Side chains at the interface of a minibinder and ribosomal protein uS8

The target is small ribosomal subunit protein uS8: MSMQDPLADMLTRIRNAQMAEKSVVSMPSSTLKVAVAKVLKDEGYIAGYQVTGEAKPSLSIELKYFEGRPVIEELKRSSRPGLRQYKAVTDLPKVRGGLGVSIVSTNKGVMTDRAARAAGVGGEVLCTVF

The starting design is an 82-residue minibinder: DEGLEPEEREQKAYQEAMSVLRYLYRISQKKPLKALRLLKKYHKKFKKLIKKNARVREHFKMLFPYFKKLAKEFKRRKGKDQ

Folding the sequences together gives this model.
Amino acid sequence: MSMQDPLADMLTRIRNAQMAEKSVVSMPSSTLKVAVAKVLKDEGYIAGYQVTGEAKPSLSIELKYFEGRPVIEELKRSSRPGLRQYKAVTDLPKVRGGLGVSIVSTNKGVMTDRAARAAGVGGEVLCTVF
Amino acid sequence: DEGLEPEEREQKAYQEAMSVLRYLYRISQKKPLKALRLLKKYHKKFKKLIKKNARVREHFKMLFPYFKKLAKEFKRRKGKDQ
């Protein structure tokens, strides 16, 4: 899984860390993982993230809990190397009426489905979050 | 916070509100009376943000009738959730 789908590995590490009630989860950094972490932070799903190291940078994500439960209830990998999920702007998934998000890789960057709709662009649906 | 720019304060408030609203949606399926009471509480707490942020305002507008319906159905059935 991690060799062929680093983003799926990221989501699995987050889920496992939440089940273990950890405050921080770390993984090898990449541009894509950092872009996804930024969306998660902006949307209030994580408390923060940090990249450290030079030769082999590490991405650390500060996990967020509310009322004794992880703020992230659901993380679903959508597009993967063997089955990419490209959607026109009108077909972007809306999660729980907009309370959740789809994270979309577009020609204008990695963003939420709401931001992609505002920009009038579709893209590859990387994952959905609630 | 005192050191934050106005846009940063609003973004932080948005993030906090969304964490709360997602939690309330989650518990509404099993504890709709609690969810409705908390939605009313947080609507008051986030009054300033709701006035300034259309997305948060729209979420509250959607959630109030939905939670009221769930609470009404729960009371009719004498609640299976604690």
């Amino acid at each position: 899984m991690s060799m062929q789908d680093p983003l799926a590995d990221m989501l699995t590490r987050i889920r496992n860390a939440q089940m273990a009630e950890k405050s921080v989860v770390s993984m090898p950094s990449s541009t894509l993982k950092v872009a996804v972490a930024k969306v998660l932070k902006d949307e209030g799903y994580i408390a923060g993230y940090q990249v450290t190291g030079e030769a082999k940078p590490s991405l650390s994500i500060e996990l967020k809990y509310f009322e004794g439960r992880p703020v992230i209830e659901e993380l679903k990998r959508s597009s993967r190397p063997g089955l990419r999920q490209y959607k026109a702007v009108t077909d972007l998934p809306k999660v729980r009426g907009g309370l959740g998000v789809s994270i979309v890789s577009t020609n204008k960057g990695v963003m939420t489905d709401r931001a992609a709709r505002a920009a009038g662009v579709g893209g590859e649906v990387l994952c959905t979050v609630f | 916070d005192e050191g934050l720019e106005p846009e940063e304060r609003e973004q932080k408030a948005y993030q906090e509100a969304m964490s709360v609203l997602r939690y309330l949606y989650r518990i509404s399926q099993k504890k709709p009376l609690k969810a409705l009471r908390l939605l009313k509480k947080y609507h008051k707490k986030f009054k300033k943000l709701i006035k300034k942020n259309a997305r948060v305002r729209e979420h509250f507008k959607m959630l109030f009738p939905y939670f009221k319906k769930l609470a009404k159905e729960f009371k009719r059935r004498k609640g299976k959730d604690q």

All structures and outcomes here are computed predictions, plausible but unverified by experiment.

What does Y23S+H59L do to the starting design? The binder's Y23, in helix 1, rests against target F66 and E67, while H59, in helix 3, meets target G98 and L99. The modelled interface is about as good as before. S23 keeps F66, L59 keeps L99, and binder L24, I27 and K34 reach the F66/E67 loop, while binder L63 leaves L99. Gains and losses may cancel, and the starting design remains the current lead.

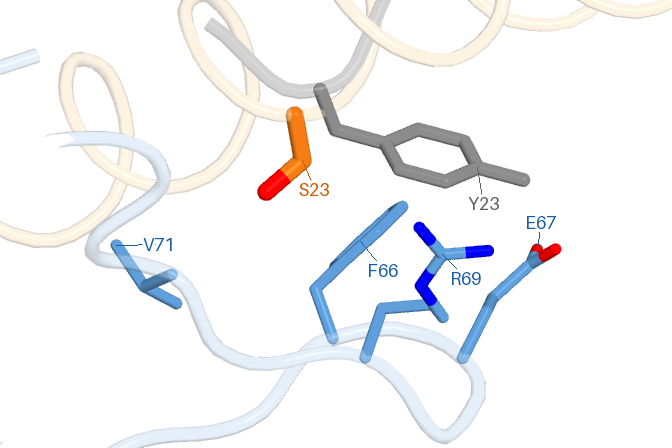
Y23S beside target F66 and E67, with the old side chain gray, the new one orange and target residues blue. The close-ups each come from a single predicted structure, whose polar contacts are dashed; the text counts only contacts that most of the models share.

How does R26N+M62H fare? R26, in helix 1, forms a salt bridge with target E73 and a hydrogen bond to the P70 backbone, but lies near the target's like-charged R69. M62, in helix 3, touches target L99. Predicted binding hardly changes. N26 sits against target E73 and F130, and H62 makes no lasting contact. Relief from repulsion may offset the lost bonds.

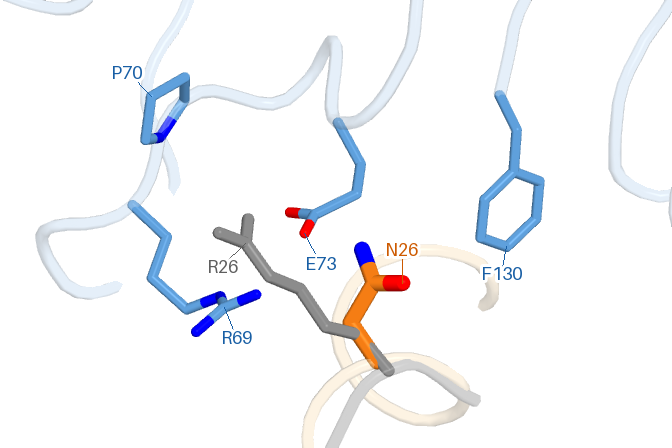
R26N with target R69, P70, E73 and F130.

What about R26N+M62K, which again replaces the arginine by target E73 and the methionine on target L99? The modelled interface holds level. N26 settles as before, K62 only grazes target G97, and binder L63 loses touch with L99. The methionine's contact appears dispensable.

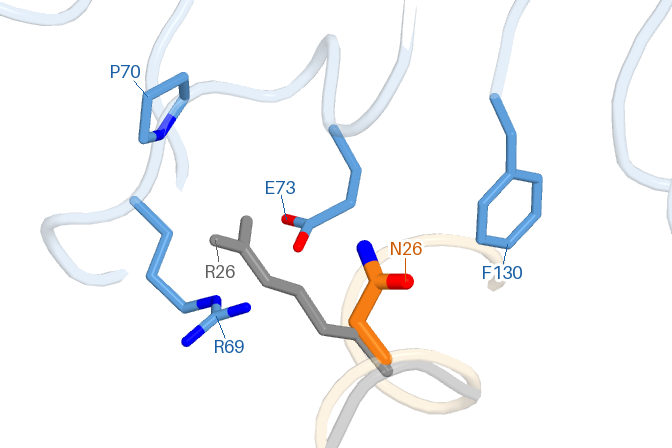
R26N near target E73 and F130.

What happens with L63K, at a helix 3 leucine that leans on target L99? The modelled interface deteriorates sharply, and the binder can no longer be placed reliably. Since earlier variants lose this contact harmlessly, the likelier problem is a charge in a hydrophobic spot, perhaps one that supports the binder's own fold.

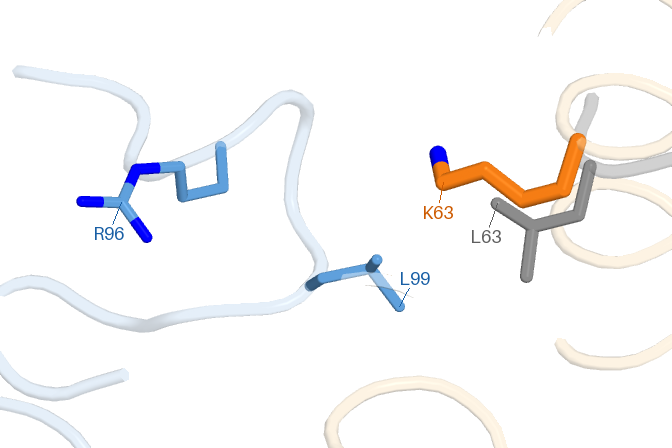
L63K with target R96 and L99.

Does H59L alone matter, given the histidine's contacts with target G98 and L99? This variant is expected to bind about as well as the current lead. L59 retains L99, while binder R55 trades its salt bridge with target E43 for a hydrogen bond to the G98 backbone. Leucine seems an adequate substitute on this nonpolar patch.

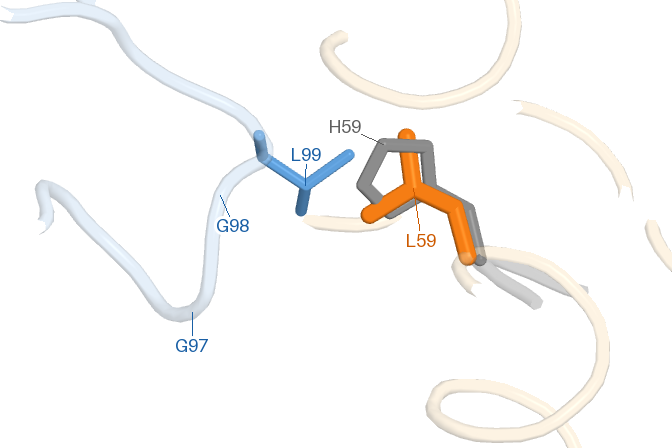
H59L beside target G97, G98 and L99.

And R26N by itself, removing the arginine that meets target R69, P70 and E73? The modelled interface is essentially no better or worse. N26 simply rests against E73, supporting the idea that the arginine's attractions and repulsion roughly balance.

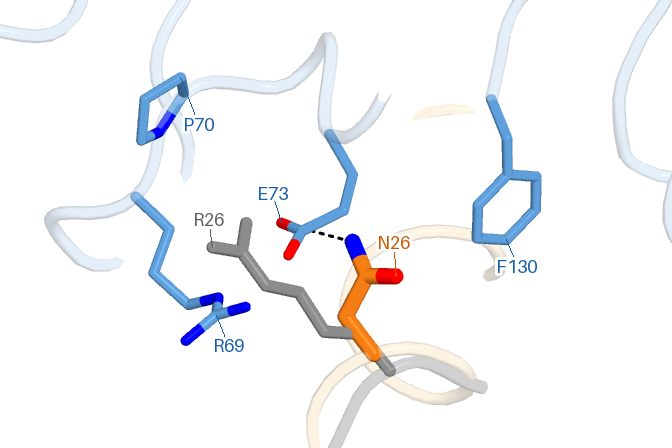
R26N among target R69, P70 and E73.

What follows from Q11V+Y25R, both in helix 1? Q11 hydrogen-bonds to the backbone of target D42, and Y25 lies against target R96, L99 and F130. A much weaker binder is expected, and no dependable bound arrangement emerges. Swapping an aromatic ring for a positive charge beside R96 is a plausible cause, but neither mutation is tested alone.

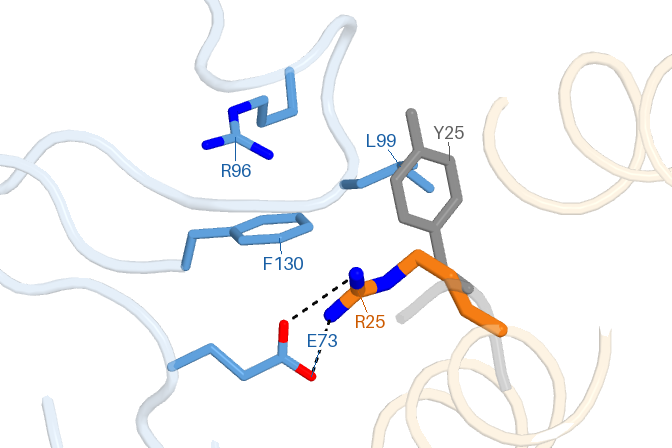
Y25R with target R96, L99 and F130.

Where does R26F+R55D leave the design? Each arginine pairs with a target glutamate while sitting near a target arginine: R26 with E73 near R69, and R55, in helix 3, with E43 near R114. Predicted binding stays about the same. F26 lies against R69 and E73, and D55 forms a salt bridge with R114, which may merely repay the bonds given up.

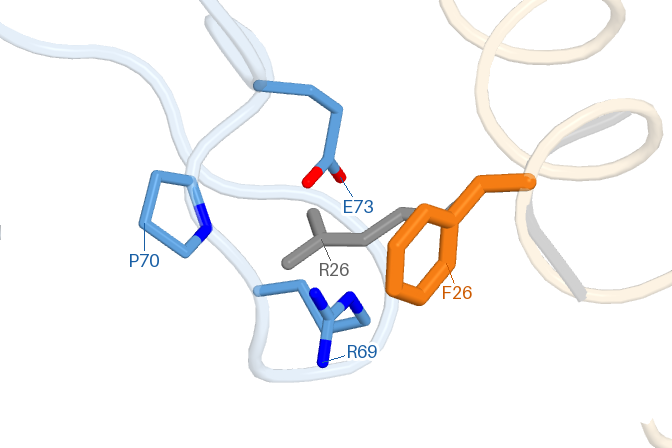
R26F beside target R69, P70 and E73.

How does the interface respond to R22K+L63A? R22, in helix 1, forms a salt bridge with target E43, hydrogen-bonds to target Y45 and the backbones of E43 and L99, and touches F130. Binder L63 also meets L99. The modelled interface deteriorates badly, leaving the binder's placement uncertain. Lysine probably cannot reproduce arginine's spread of hydrogen bonds, though shrinking L63 may also contribute.

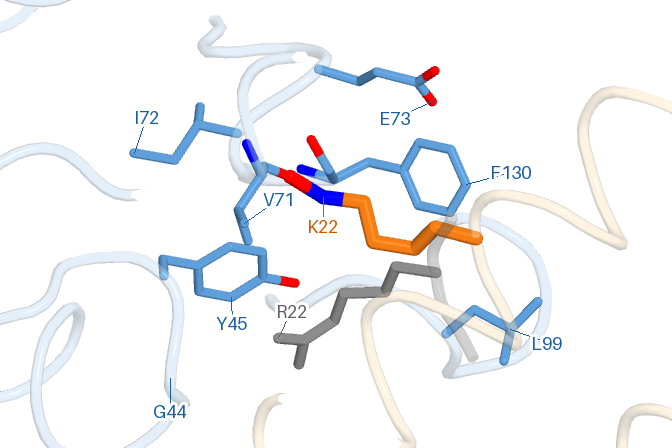
R22K with target Y45, L99 and F130.

What is the effect of Y23R+L63F, replacing the tyrosine on target F66 and E67 and the leucine on target L99? This variant is expected to be a far weaker binder. R23 gains a salt bridge with E67 but leaves F66 and approaches target R69, while F63 still touches L99. Binder Y14 and R22 lose a hydrogen bond and a salt bridge, respectively, to target E43. Either the new charge or the bulkier ring could be responsible.

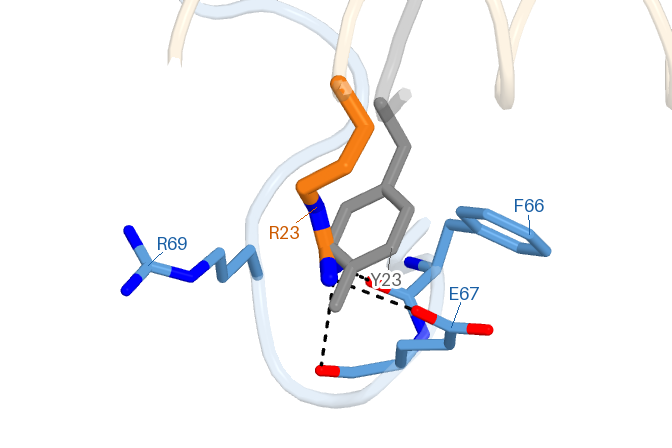
Y23R near target F66, E67 and R69.

Does M18L, at a helix 1 methionine touching target L99, make a difference? Overall, the modelled interface holds steady. L18 contacts target E43 instead, and binder R22 loses its salt bridge there, suggesting that this charge pair is not essential in itself.

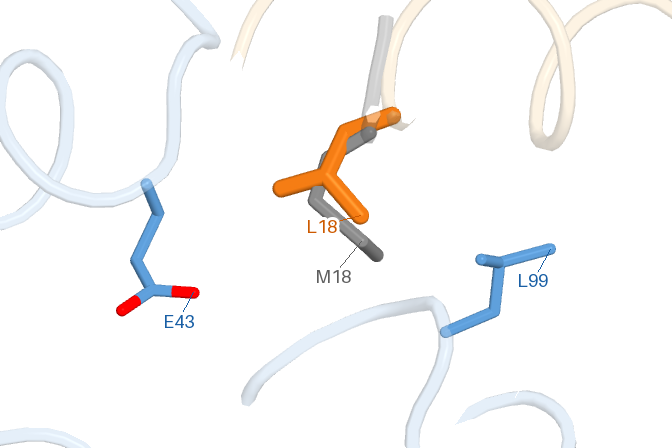
M18L with target E43 and L99.

What does R22H do, as a lone change to the arginine held among target E43, Y45, L99 and F130? Predicted binding is much weaker, with no trustworthy placement of the binder. Histidine is shorter and mostly neutral, so it probably cannot span the same hydrogen-bonding partners.

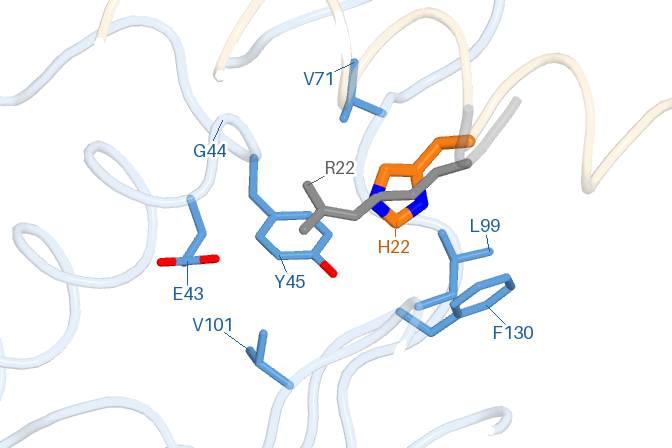
R22H among target E43, Y45, L99 and F130.

How does R55Q+K78G compare with the starting design, still the current lead? R55 lies between target E43 and R114, while K78, in a binder loop, has no regular target partner. The modelled interface improves, and this variant becomes the current lead. Q55 hydrogen-bonds to R114, and binder E58 gains a salt bridge with it. A neutral partner may suit R114, but the earlier D55 variant also removes the repulsion without a net gain, and K78G could contribute.

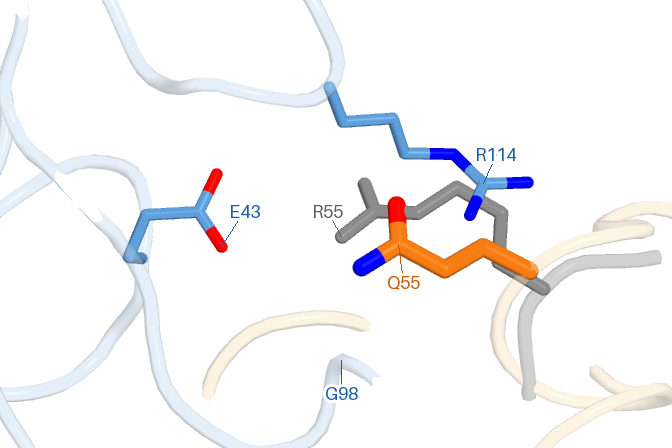
R55Q with target E43, G98 and R114.

What if L63Y is added, changing the leucine next to target L99? The modelled interface deteriorates steeply. Y63 touches L99 and hydrogen-bonds to the backbone of target R96, while binder E58 loses its salt bridge with target R114. These contacts hardly explain so large a drop; the ring may fit poorly between the binder's helices.

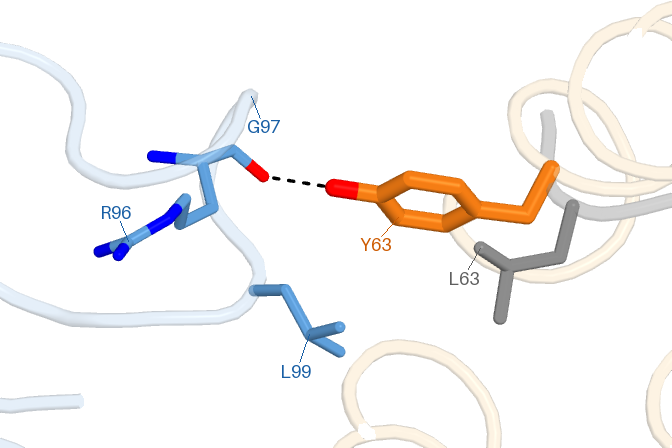
L63Y beside target R96, G97 and L99.

What comes of Q15F+V20I in helix 1? Q15 hydrogen-bonds to the backbone of target K41 and lies against D42 and G44, while V20 touches target F66. A far weaker binder is predicted. I20 keeps F66, but F15 spreads across target D42, E43 and G44 without the hydrogen bond, and binder Q11 and Y14 lose theirs too. The ring may crowd this polar patch, although V20I cannot be cleared.

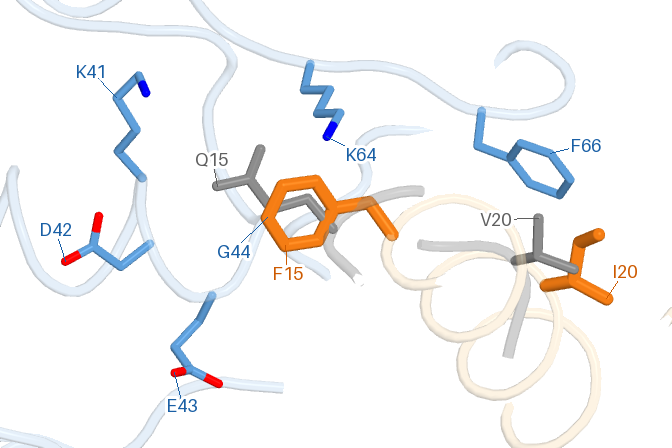
Q15F+V20I with target K41, D42, E43, G44 and F66.

How does R22S+Y23M perform? R22 bonds to target E43, Y45 and L99, and Y23 covers target F66 and E67. The modelled interface deteriorates severely, and no convincing complex forms. Serine is probably too short for the arginine's role, in keeping with the other replacements at 22, though Y23M's share is unknown.

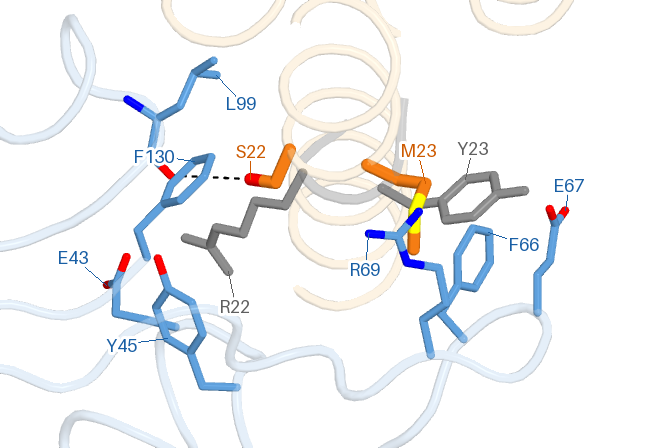
R22S+Y23M with target E43, Y45, F66, E67 and L99.

What does Y23S alone do to the current lead, where the tyrosine still meets target F66 and E67? It is expected to give a stronger binder and is carried forward. S23 keeps F66, and binder S19 now nestles against target K64 and V71, although binder M18 leaves target L99. A small side chain may let helix 1 settle differently. The contacts do not show why the earlier Y23S+H59L is neutral, so the benefit may depend on the surrounding sequence.

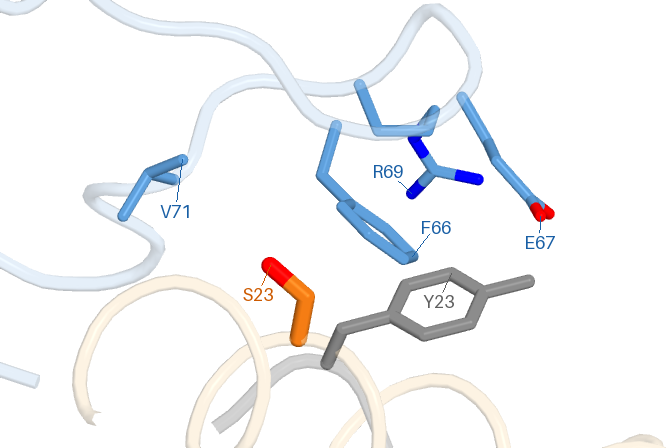
Y23S near target F66, E67, R69 and V71.

What about E10L+R26V? E10, in helix 1, makes no consistent target contact, and R26 still pairs with target E73 close to R69. The modelled interface improves, making this the current lead. V26 rests on E73, binder I27 reaches target E67, and L10 stays off the interface. Asparagine and phenylalanine also remove the charge at 26 without a gain, so valine's compact shape, the newer background or an indirect effect of L10 may matter.

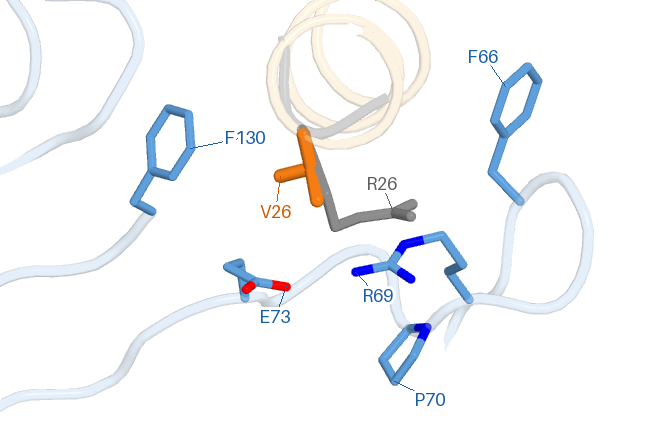
R26V with target R69, P70 and E73.

How does S19Q play out? This helix 1 serine hydrogen-bonds to target K64 and the G44 backbone, and touches V71. The variant is expected to be a much weaker binder. Q19 loses those bonds and lies against target F66 and V71, and the binder shifts, pulling its Y14 off target E43 and its V20 off F66. The site seems too tight for glutamine.

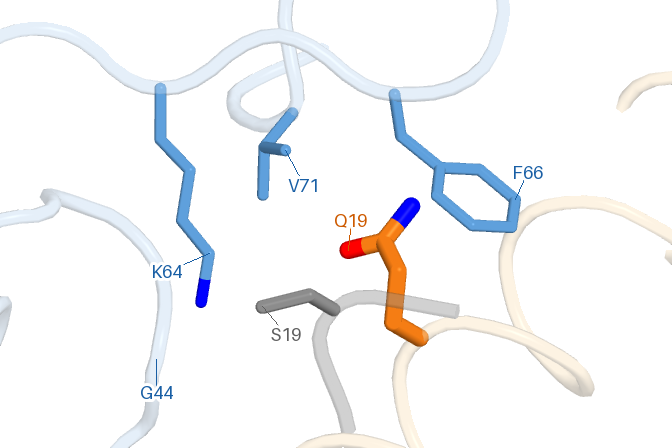
S19Q among target G44, K64, F66 and V71.

The best design overall carries E10L+Y23S+R26V+R55Q+K78G. Its interface is confidently modelled, and it is expected to be a far stronger binder than the starting design.

Its sequence is: DEGLEPEERLQKAYQEAMSVLRSLYVISQKKPLKALRLLKKYHKKFKKLIKKNAQVREHFKMLFPYFKKLAKEFKRRGGKDQ

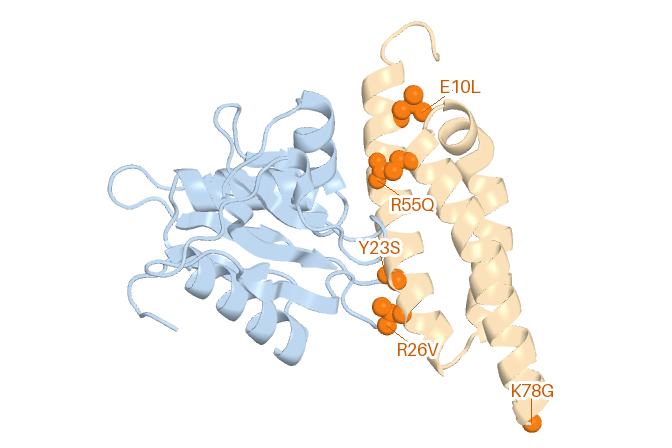
The final complex, with the target pale blue, the binder pale orange and side chains that differ from the start as orange spheres.

The predictions favor a binder whose helix 1 carries the interface. At its center is R22, hydrogen-bonding to target Y45 and the backbones of E43 and L99. Position 19 favors a small polar serine for target G44 and K64. The binder's Y14 and Q15 meet target D42 to G44, and its aromatic Y25 covers target R96, L99 and F130, though Y14 is never varied and the other two change only in pairs.

Around that center, the favored combination has compact residues at 23 and 26, a neutral glutamine at 55 facing target R114, and hydrophobic V20, L24 and I27 around target F66. Binder positions 18, 59 and 62 tolerate the substitutions tried, whereas 63 is best left as leucine. The predictions argue against replacing R22, enlarging S19 or putting a charge or ring at 63, and, less certainly, against a bulky hydrophobic residue at 15 or added positive charge beside target R69 and R96.